# Side-chain swaps in a nanobody against a STAS domain-containing protein

Target, a STAS domain-containing protein: MVQYLNQQLVVSGKIDFENAEQQYQAGLAIIKKQQSFPLVVDLTELEHGSTLALAVLVQWLRETPKNTGLHFKNVPEKMLKIIQACHLQDDLQMI

Starting nanobody (numbered sequentially, like the target): QVQLVESGGGLVQPGRSLRLSCAASGYKFDFLLMAWYRQAPGKQRELVASIFITGTTHYADSVKGRFTISRDNGKNTVYLQMNSLKPEDTAVYYCNVFLYDYWGQGTQVTVSS

Computed backbone of the complex, before any changes:
């Protein structure tokens, strides 16, 4: 599930191949409404998302000014390892 | 912009193999998750296989054990090895960046006696 709460894009539950398009479009709609950046993306409640979830996050980031408009909060440890393996740690602002 | 060129399609007999190629060019973050899709006449486009930049793969149930997706990151190229082809594999095959809404012309695969 993707929601706008407390001026943050909140991701909860799992992202899988059945729902990824819907979750992506929901987050994109929130991003397109933003008047200013950065927008915090809260991953605290993200479940079981690894490579597919990371792909969704990167596609969202790509849709922001200069590809820098998202700050990622509470990145899961498994996803952090994948980010490091892909050499994306300098491209993704993690807080 | 991402640019995608599919090739390698053709007419083959059932039980034979084809190897599709996708030459990709683009921008930072492109190619993180690449996928092959197919669309048969009168049907919706469906995901066939995907491959993450580090090599992790996913396959549709209908092609597991017969198709293999691979990539060469040095050449920005994605491949689909299609073995044991069946008439129901007949479709236009497309490659794309996952969730990207831009489609090339595709490459036709026809499996027929």
């Amino acid at each position: 599930m993707v929601q706008y709460l407390n001026q943050q894009l909140v991701v909860s539950g799992k992202i899988d191949f059945e729902n990824a398009e819907q979750q992506y479009q929901a987050g994109l709609a929130i991003i397109k409404k933003q008047q200013s950046f950065p927008l915090v993306v809260d991953l605290t409640e993200l479940e079981h998302g690894s490579t597919l979830a990371l792909a969704v996050l990167v596609q969202w980031l790509r849709e922001t000014p200069k590809n820098t408009g998202l700050h990622f909060k509470n990145v899961p440890e498994k996803m952090l390892k994948i980010i490091q393996a892909c050499h994306l740690q300098d491209d993704l602002q993690m807080i | 912009q991402v640019q995608l060129v599919e090739s390698g399609g053709g007419l083959v007999q059932p039980g034979r193999s084809l190897r599709l190629s996708c030459a990709a060019s683009g921008y930072k973050f492109d190619f993180l998750l690449m996928a092959w899709y197919r669309q048969a006449p009168g049907k919706q486009r469906e995901l066939v296989a995907s491959i993450f930049i580090t090599g992790t793969t996913h396959y549709a149930d209908s092609v597991k054990g017969r198709f293999t997706i691979s990539r060469d990151n040095g050449k920005n190229t994605v491949y689909l090895q299609m073995n044991s082809l069946k008439p129901e594999d007949t479709a236009v095959y497309y490659c794309n960046v996952f969730l990207y809404d831009y489609w090339g012309q595709g490459t036709q695969v026809t499996v027929s006696s």

All structures and binding effects here were computed, and only experiments could confirm them.

## Asp30→Leu + Leu32→Glu + Ile53→Val

In the starting nanobody, Asp30 formed a salt bridge with target Arg62, Leu32 touched target Val58 and Leu88, and Ile53 met target Cys86. Predicted affinity fell sharply. No reliable complex emerged, but removing an ion pair while placing a carboxylate beside hydrophobic residues was plausibly costly.

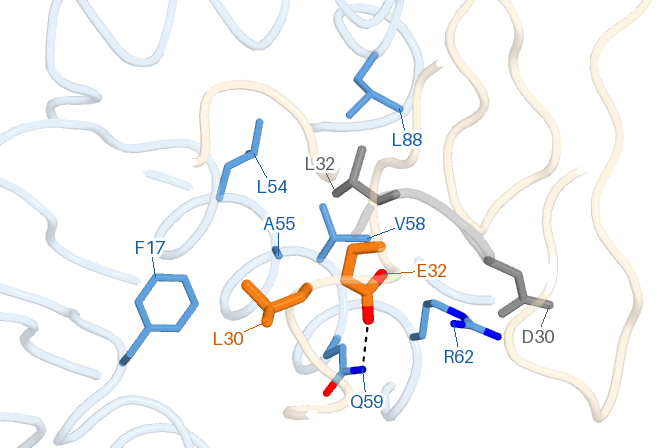
Leu32→Glu and Asp30→Leu near target Val58, Arg62 and Leu88, with old side chains gray, new ones orange and target residues blue. Each close-up shows one of several predicted models, with close polar atoms joined by dashes; only those that persist from model to model count as bonds in the text.

## Asp30→Leu + Phe52→Leu + Leu99→Phe

Besides Asp30, these swaps replaced the binder's Phe52, which lay against target Thr51, Ile82 and Cys86, and Leu99, against target Glu21, Tyr24 and Val56. The result was a large predicted loss. The binding mode was uncertain, so no individual swap could be blamed.

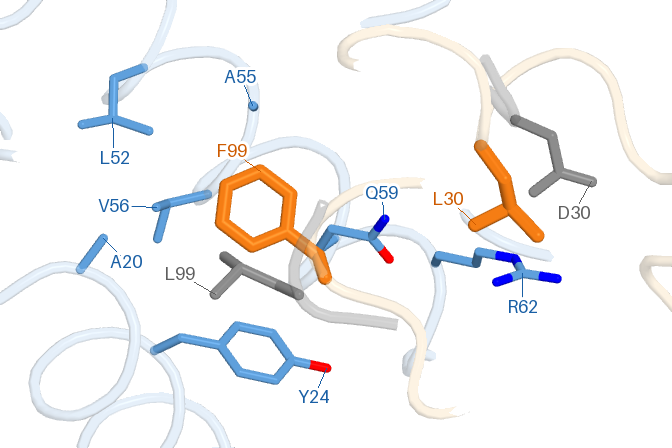
Leu99→Phe and Asp30→Leu overlaid on the earlier pose, near target Tyr24, Val56 and Arg62.

## Asp30→Gly + Phe52→Trp + Leu99→Phe

The same binder positions changed, with their contacts to target Arg62, Cys86 and Tyr24 again at stake. This mutant was expected to be a much weaker binder. It also lacked a dependable pose; the missing carboxylate or crowding by larger rings could have been responsible.

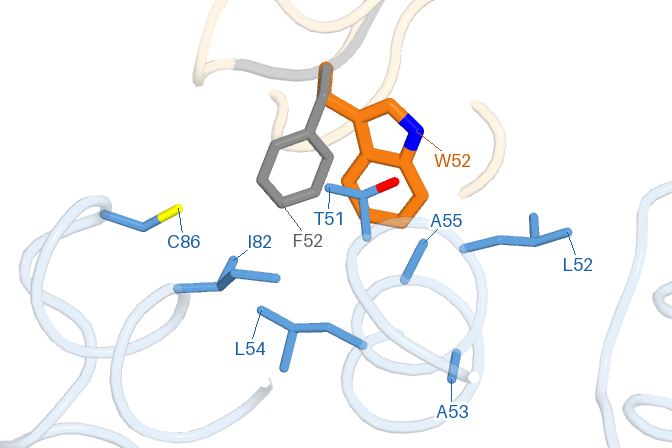
Phe52→Trp overlaid on the earlier pose, near target Thr51, Ile82 and Cys86.

## Lys28→Tyr + Phe98→Leu + Tyr100→Lys

The binder's Lys28 paired with target Asp91, Phe98 contacted target Phe17, Ala20 and Leu52, and Tyr100 leaned against target Arg62. Predicted affinity decreased steeply, leaving the starting design as the current lead. With no trustworthy pose, the lost ion pair and aromatic surface were only suspects.

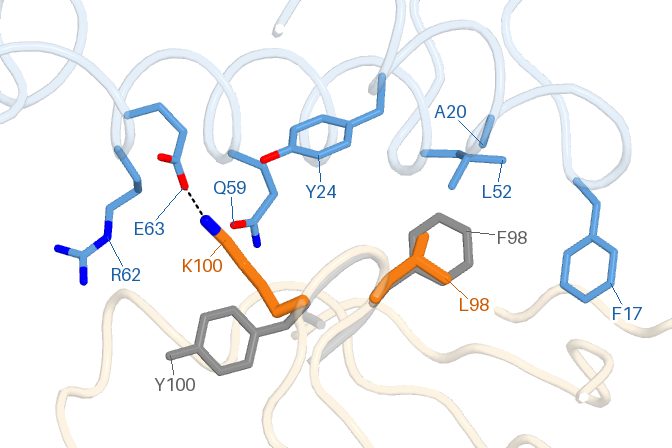
Phe98→Leu and Tyr100→Lys near target Phe17, Leu52 and Arg62.

## Thr56→Asn + Tyr100→Arg

On the binder, Thr56 only grazed target Thr51, while Tyr100 rested on target Arg62. Predicted affinity rose substantially, and this mutant became the current lead. Asn56 settled against target Thr51, and Arg100 formed a hydrogen bond to target Gln59 and a salt bridge with Glu63. These polar contacts probably outweighed repulsion from target Arg62, although neither swap was tested alone.

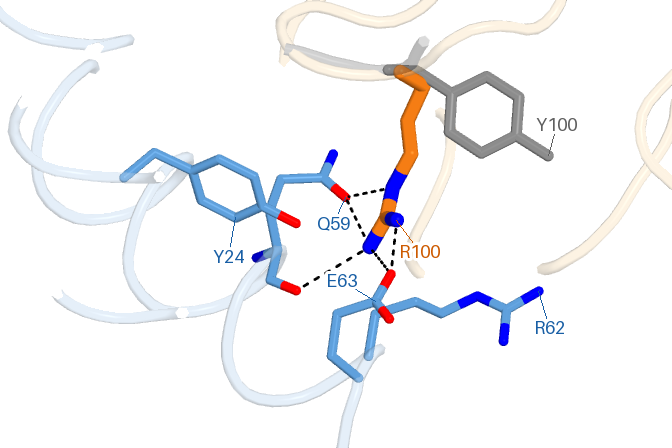
Tyr100→Arg with target Gln59, Arg62 and Glu63.

## Leu33→Met + Ser50→Leu + His58→Asn

The binder's Leu33 touched target Ala55, and Ser50 and His58 both met target Phe17. The combination gave a predicted gain and was carried forward. Met33 extended to target Thr51 and Leu52, while Leu50 and Asn58 stayed on Phe17. Binder Ala60 joined them there as Phe98 withdrew, and Ile53 left target Cys86. Fuller coverage of this largely nonpolar surface may explain the joint benefit.

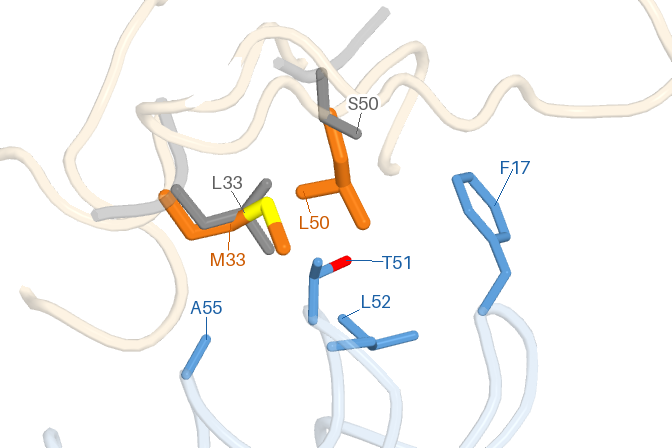
Leu33→Met and Ser50→Leu with target Phe17, Thr51, Leu52 and Ala55.

## Leu32→Tyr + Leu50→Val + Tyr102→Asp

In the current lead, Leu32 contacted target Val58 and Leu88, Leu50 covered target Phe17, and Tyr102 brushed target Arg62. The swaps were predicted to weaken binding greatly. Tyr32 hydrogen-bonded to the backbone of target Cys86, and Val50 added target Leu52, but Asp102 found no stable partner. Binder Phe98 and Arg100 lost contacts with target Gln59, which may have outweighed the additions.

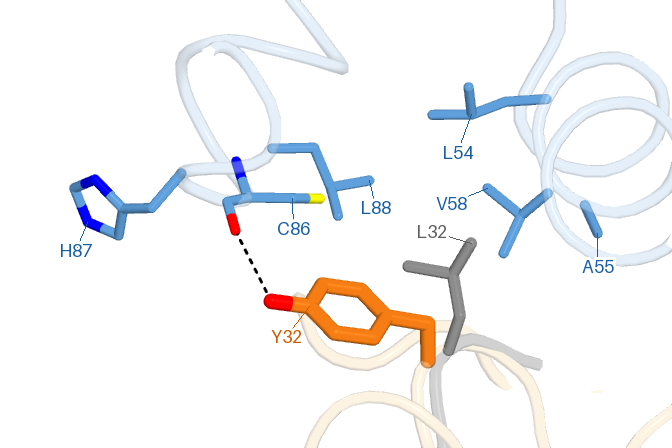
Leu32→Tyr near target Val58, Cys86 and Leu88.

## Asn56→Val

The binder's Asn56 lay against target Thr51. Predicted affinity increased with this single swap, making it the current lead. The pose shifted, bringing binder Val56 against target Ala85 and Cys86, small nonpolar residues that likely suited valine better than an amide. Binder Met33 traded target Thr51 for Val58 and Gln59, Leu50 reached target Leu52, and Leu32 largely disengaged. The benefit may therefore have come partly from reseating the whole nanobody.

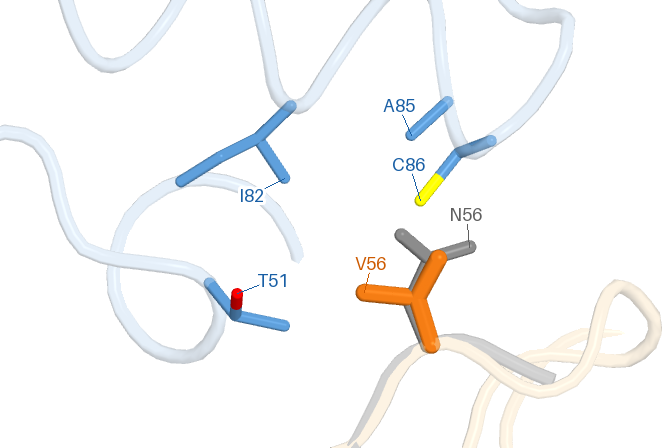
Asn56→Val near target Thr51, Ala85 and Cys86, with the earlier binder overlaid on the new pose.

## Phe52→Tyr + Phe98→Tyr

The binder's Phe52 now nestled among target Thr51, Leu54, Ala55, Cys86 and Leu88. Its Phe98 touched target Leu52, Ala55 and Val56 and made a backbone hydrogen bond to Gln59. Adding the hydroxyls brought a large predicted loss. The pose moved: Tyr52 retained only target Thr51, and Tyr98 lay against target Ala20 and Leu52. These nonpolar sites probably accommodated hydroxyls poorly, and a new salt bridge from binder Lys28 to target Asp91 did not compensate.

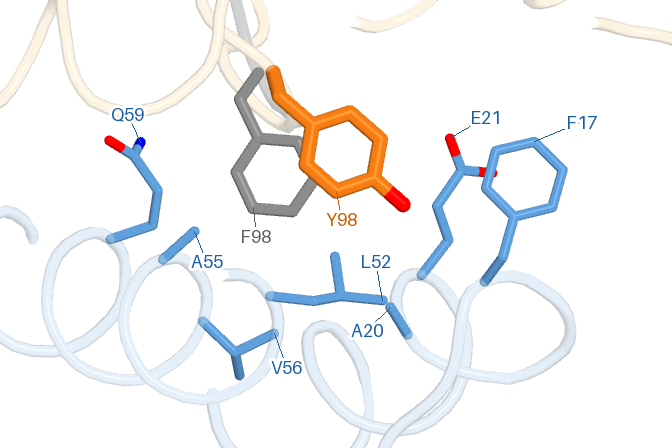
Phe98→Tyr near target Ala20, Leu52, Ala55 and Val56.

## Asn58→His + Phe98→Tyr

The Phe98 swap was paired here with one at binder Asn58, which touched target Phe17 and Thr51 and hydrogen-bonded to the Leu52 backbone. Predicted affinity decreased. His58 hydrogen-bonded to target Thr51 instead, and Tyr98 again sat by target Ala20 in a shifted pose. Binder Met33 again lost target Val58 and Gln59, suggesting that the shared tyrosine disturbed the fit.

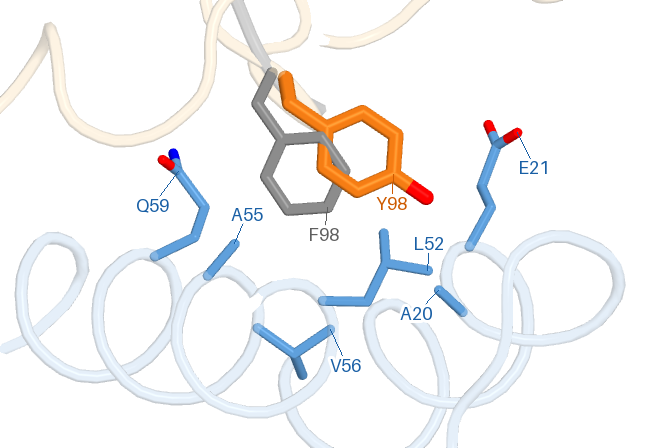
Phe98→Tyr beside target Ala20, Leu52 and Gln59.

## Leu32→Tyr

By now, binder Leu32 only skimmed target Val58 and Arg62. Swapping it alone was predicted to weaken binding markedly. Tyr32 made no lasting contact, while binder Asp30 lost its salt bridge to target Arg62 and Arg100 its hydrogen bond to target Tyr24. Both Tyr32 mutants thus lost contacts elsewhere, suggesting that the bulky ring acted indirectly.

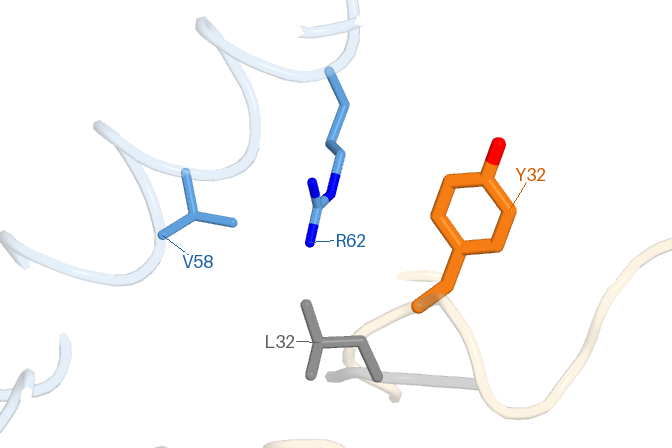
Leu32→Tyr near target Val58 and Arg62.

## Phe98→Tyr + Leu99→Phe

The binder's Phe98 covered target Leu52, Ala55 and Val56, and Leu99 touched target Glu21, Tyr24, Val56 and Gln59. Predicted affinity fell a long way. Phe99 kept those partners and added target Ala20, but Tyr98 showed the same displacement as before, and the pose shifted. That recurrence implicated the tyrosine, although it was never tried alone.

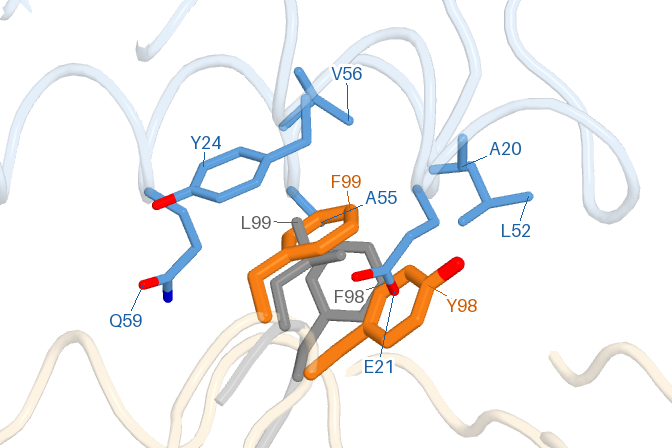
Leu99→Phe and Phe98→Tyr with target Ala20, Tyr24, Leu52 and Val56.

## Asp30→Asn + Phe98→Trp + Leu99→Ile

The binder's Asp30 was paired with target Arg62, and Phe98 and Leu99 shared target Val56 and Gln59. The mutant was expected to be a far weaker binder. No credible pose was found, so a penalty for neutralizing the charge or reshaping the CDR3 side chains remained conjecture.

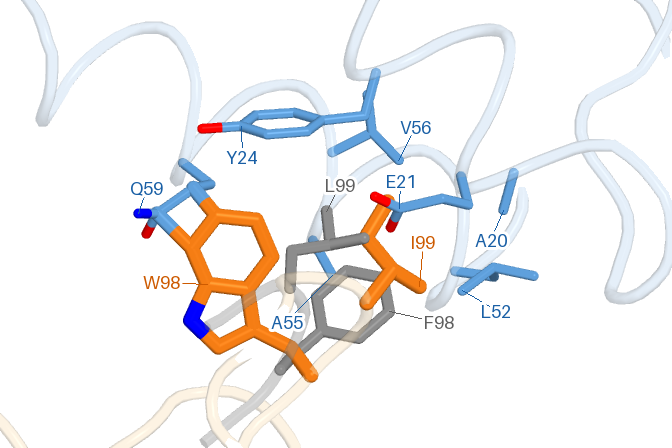
Phe98→Trp and Leu99→Ile near target Tyr24, Leu52, Val56 and Gln59.

## Thr54→Met + Thr57→Ser + Arg100→His

The binder's Thr54 met target Cys86 and His87, Thr57 grazed target Thr51, and Arg100 hydrogen-bonded to target Tyr24 while pairing with Glu63. These swaps produced a predicted loss. Met54 and Ser57 preserved their predecessors' contacts, but His100 held no steady partner. Being shorter and mostly neutral, histidine probably could not replace the arginine.

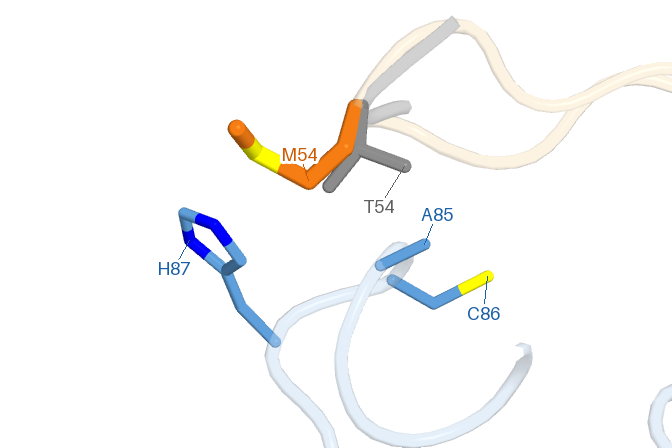
Thr54→Met with target Ala85, Cys86 and His87.

## Val56→Arg + Tyr59→Phe

The binder's Val56 sat against target Ala85 and Cys86, and Tyr59 lightly touched target Phe17. Predicted affinity decreased sharply. Phe59 remained peripheral, whereas Arg56 left the patch for target Thr51, and binder Thr54 lost target His87. A long, charged side chain seemed ill suited to valine's nonpolar site.

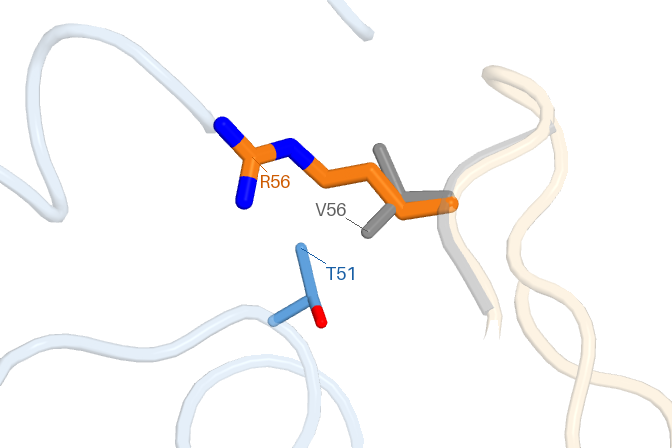
Val56→Arg near target Thr51, with the earlier binder overlaid on the new pose.

## Met33→Leu + Val56→Thr

The binder's Met33 spanned target Ala55, Val58 and Gln59, while its Val56 contacted target Ala85 and Cys86. Restoring the starting residues gave a large predicted loss. Leu33 kept the same partners, but Thr56 lost target Ala85, and binder Asn58 lost its hydrogen bond to the backbone of target Leu52. Replacing a methyl with a hydroxyl may have loosened CDR2, though these modest contact changes did not fully explain the size of the effect.

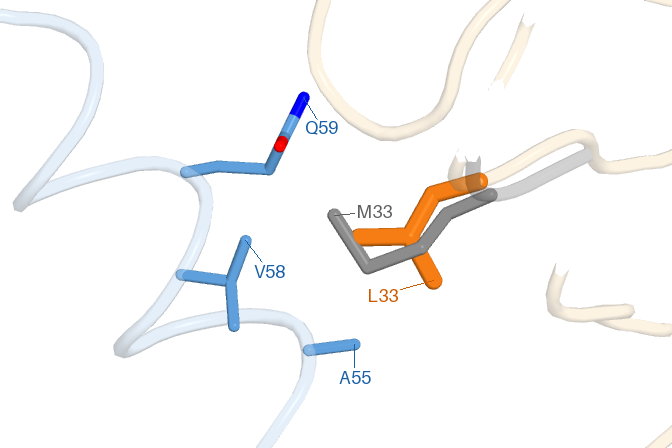
Met33→Leu with target Ala55, Val58 and Gln59.

## The overall best design

The lead established by Asn56→Val finished on top, with a confidently modelled interface and much higher predicted affinity than the starting nanobody. It carried Leu33→Met + Ser50→Leu + Thr56→Val + His58→Asn + Tyr100→Arg.

Final sequence: QVQLVESGGGLVQPGRSLRLSCAASGYKFDFLMMAWYRQAPGKQRELVALIFITGVTNYADSVKGRFTISRDNGKNTVYLQMNSLKPEDTAVYYCNVFLRDYWGQGTQVTVSS

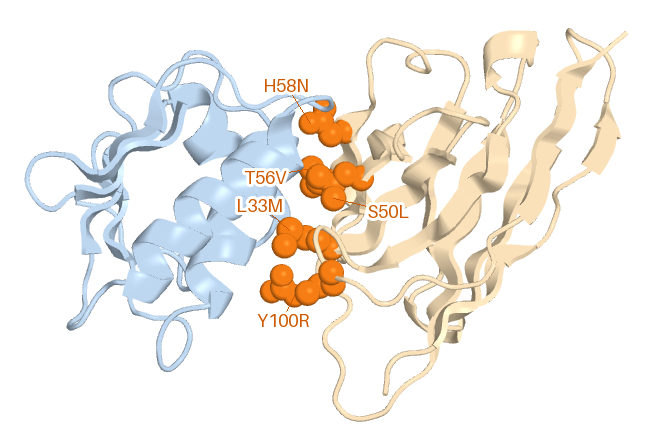
The final complex, with the target pale blue, the binder pale orange and side chains differing from the start as orange spheres.

## What this target wants from a binder

The predictions favored a hydrophobic center. Binder Met33, Leu50, Phe52, Phe98 and Leu99 covered the target helix running from Thr51 to Gln59, with Phe52 also reaching target Cys86 and Leu88. Binder position 56 did best with a small, nonpolar valine against target Ala85 and Cys86, the only gain traced to a single swap. Binder Leu47, Asn58 and Ala60 enclosed target Phe17, while Thr54 met target Cys86 and His87.

Around that center, they favored matched polar groups: binder Asp30 opposite target Arg62, Arg100 reaching target Glu63 and Tyr24, and Asn58 hydrogen-bonding to the backbone of target Leu52.

They disfavored tyrosine at binder position 32, even though the leucine there made little contact. Less certainly, because these swaps came in combinations, they argued against removing the Asp30 or Arg100 charge, replacing Phe52, Phe98 or Leu99, and putting a polar or charged side chain at position 56.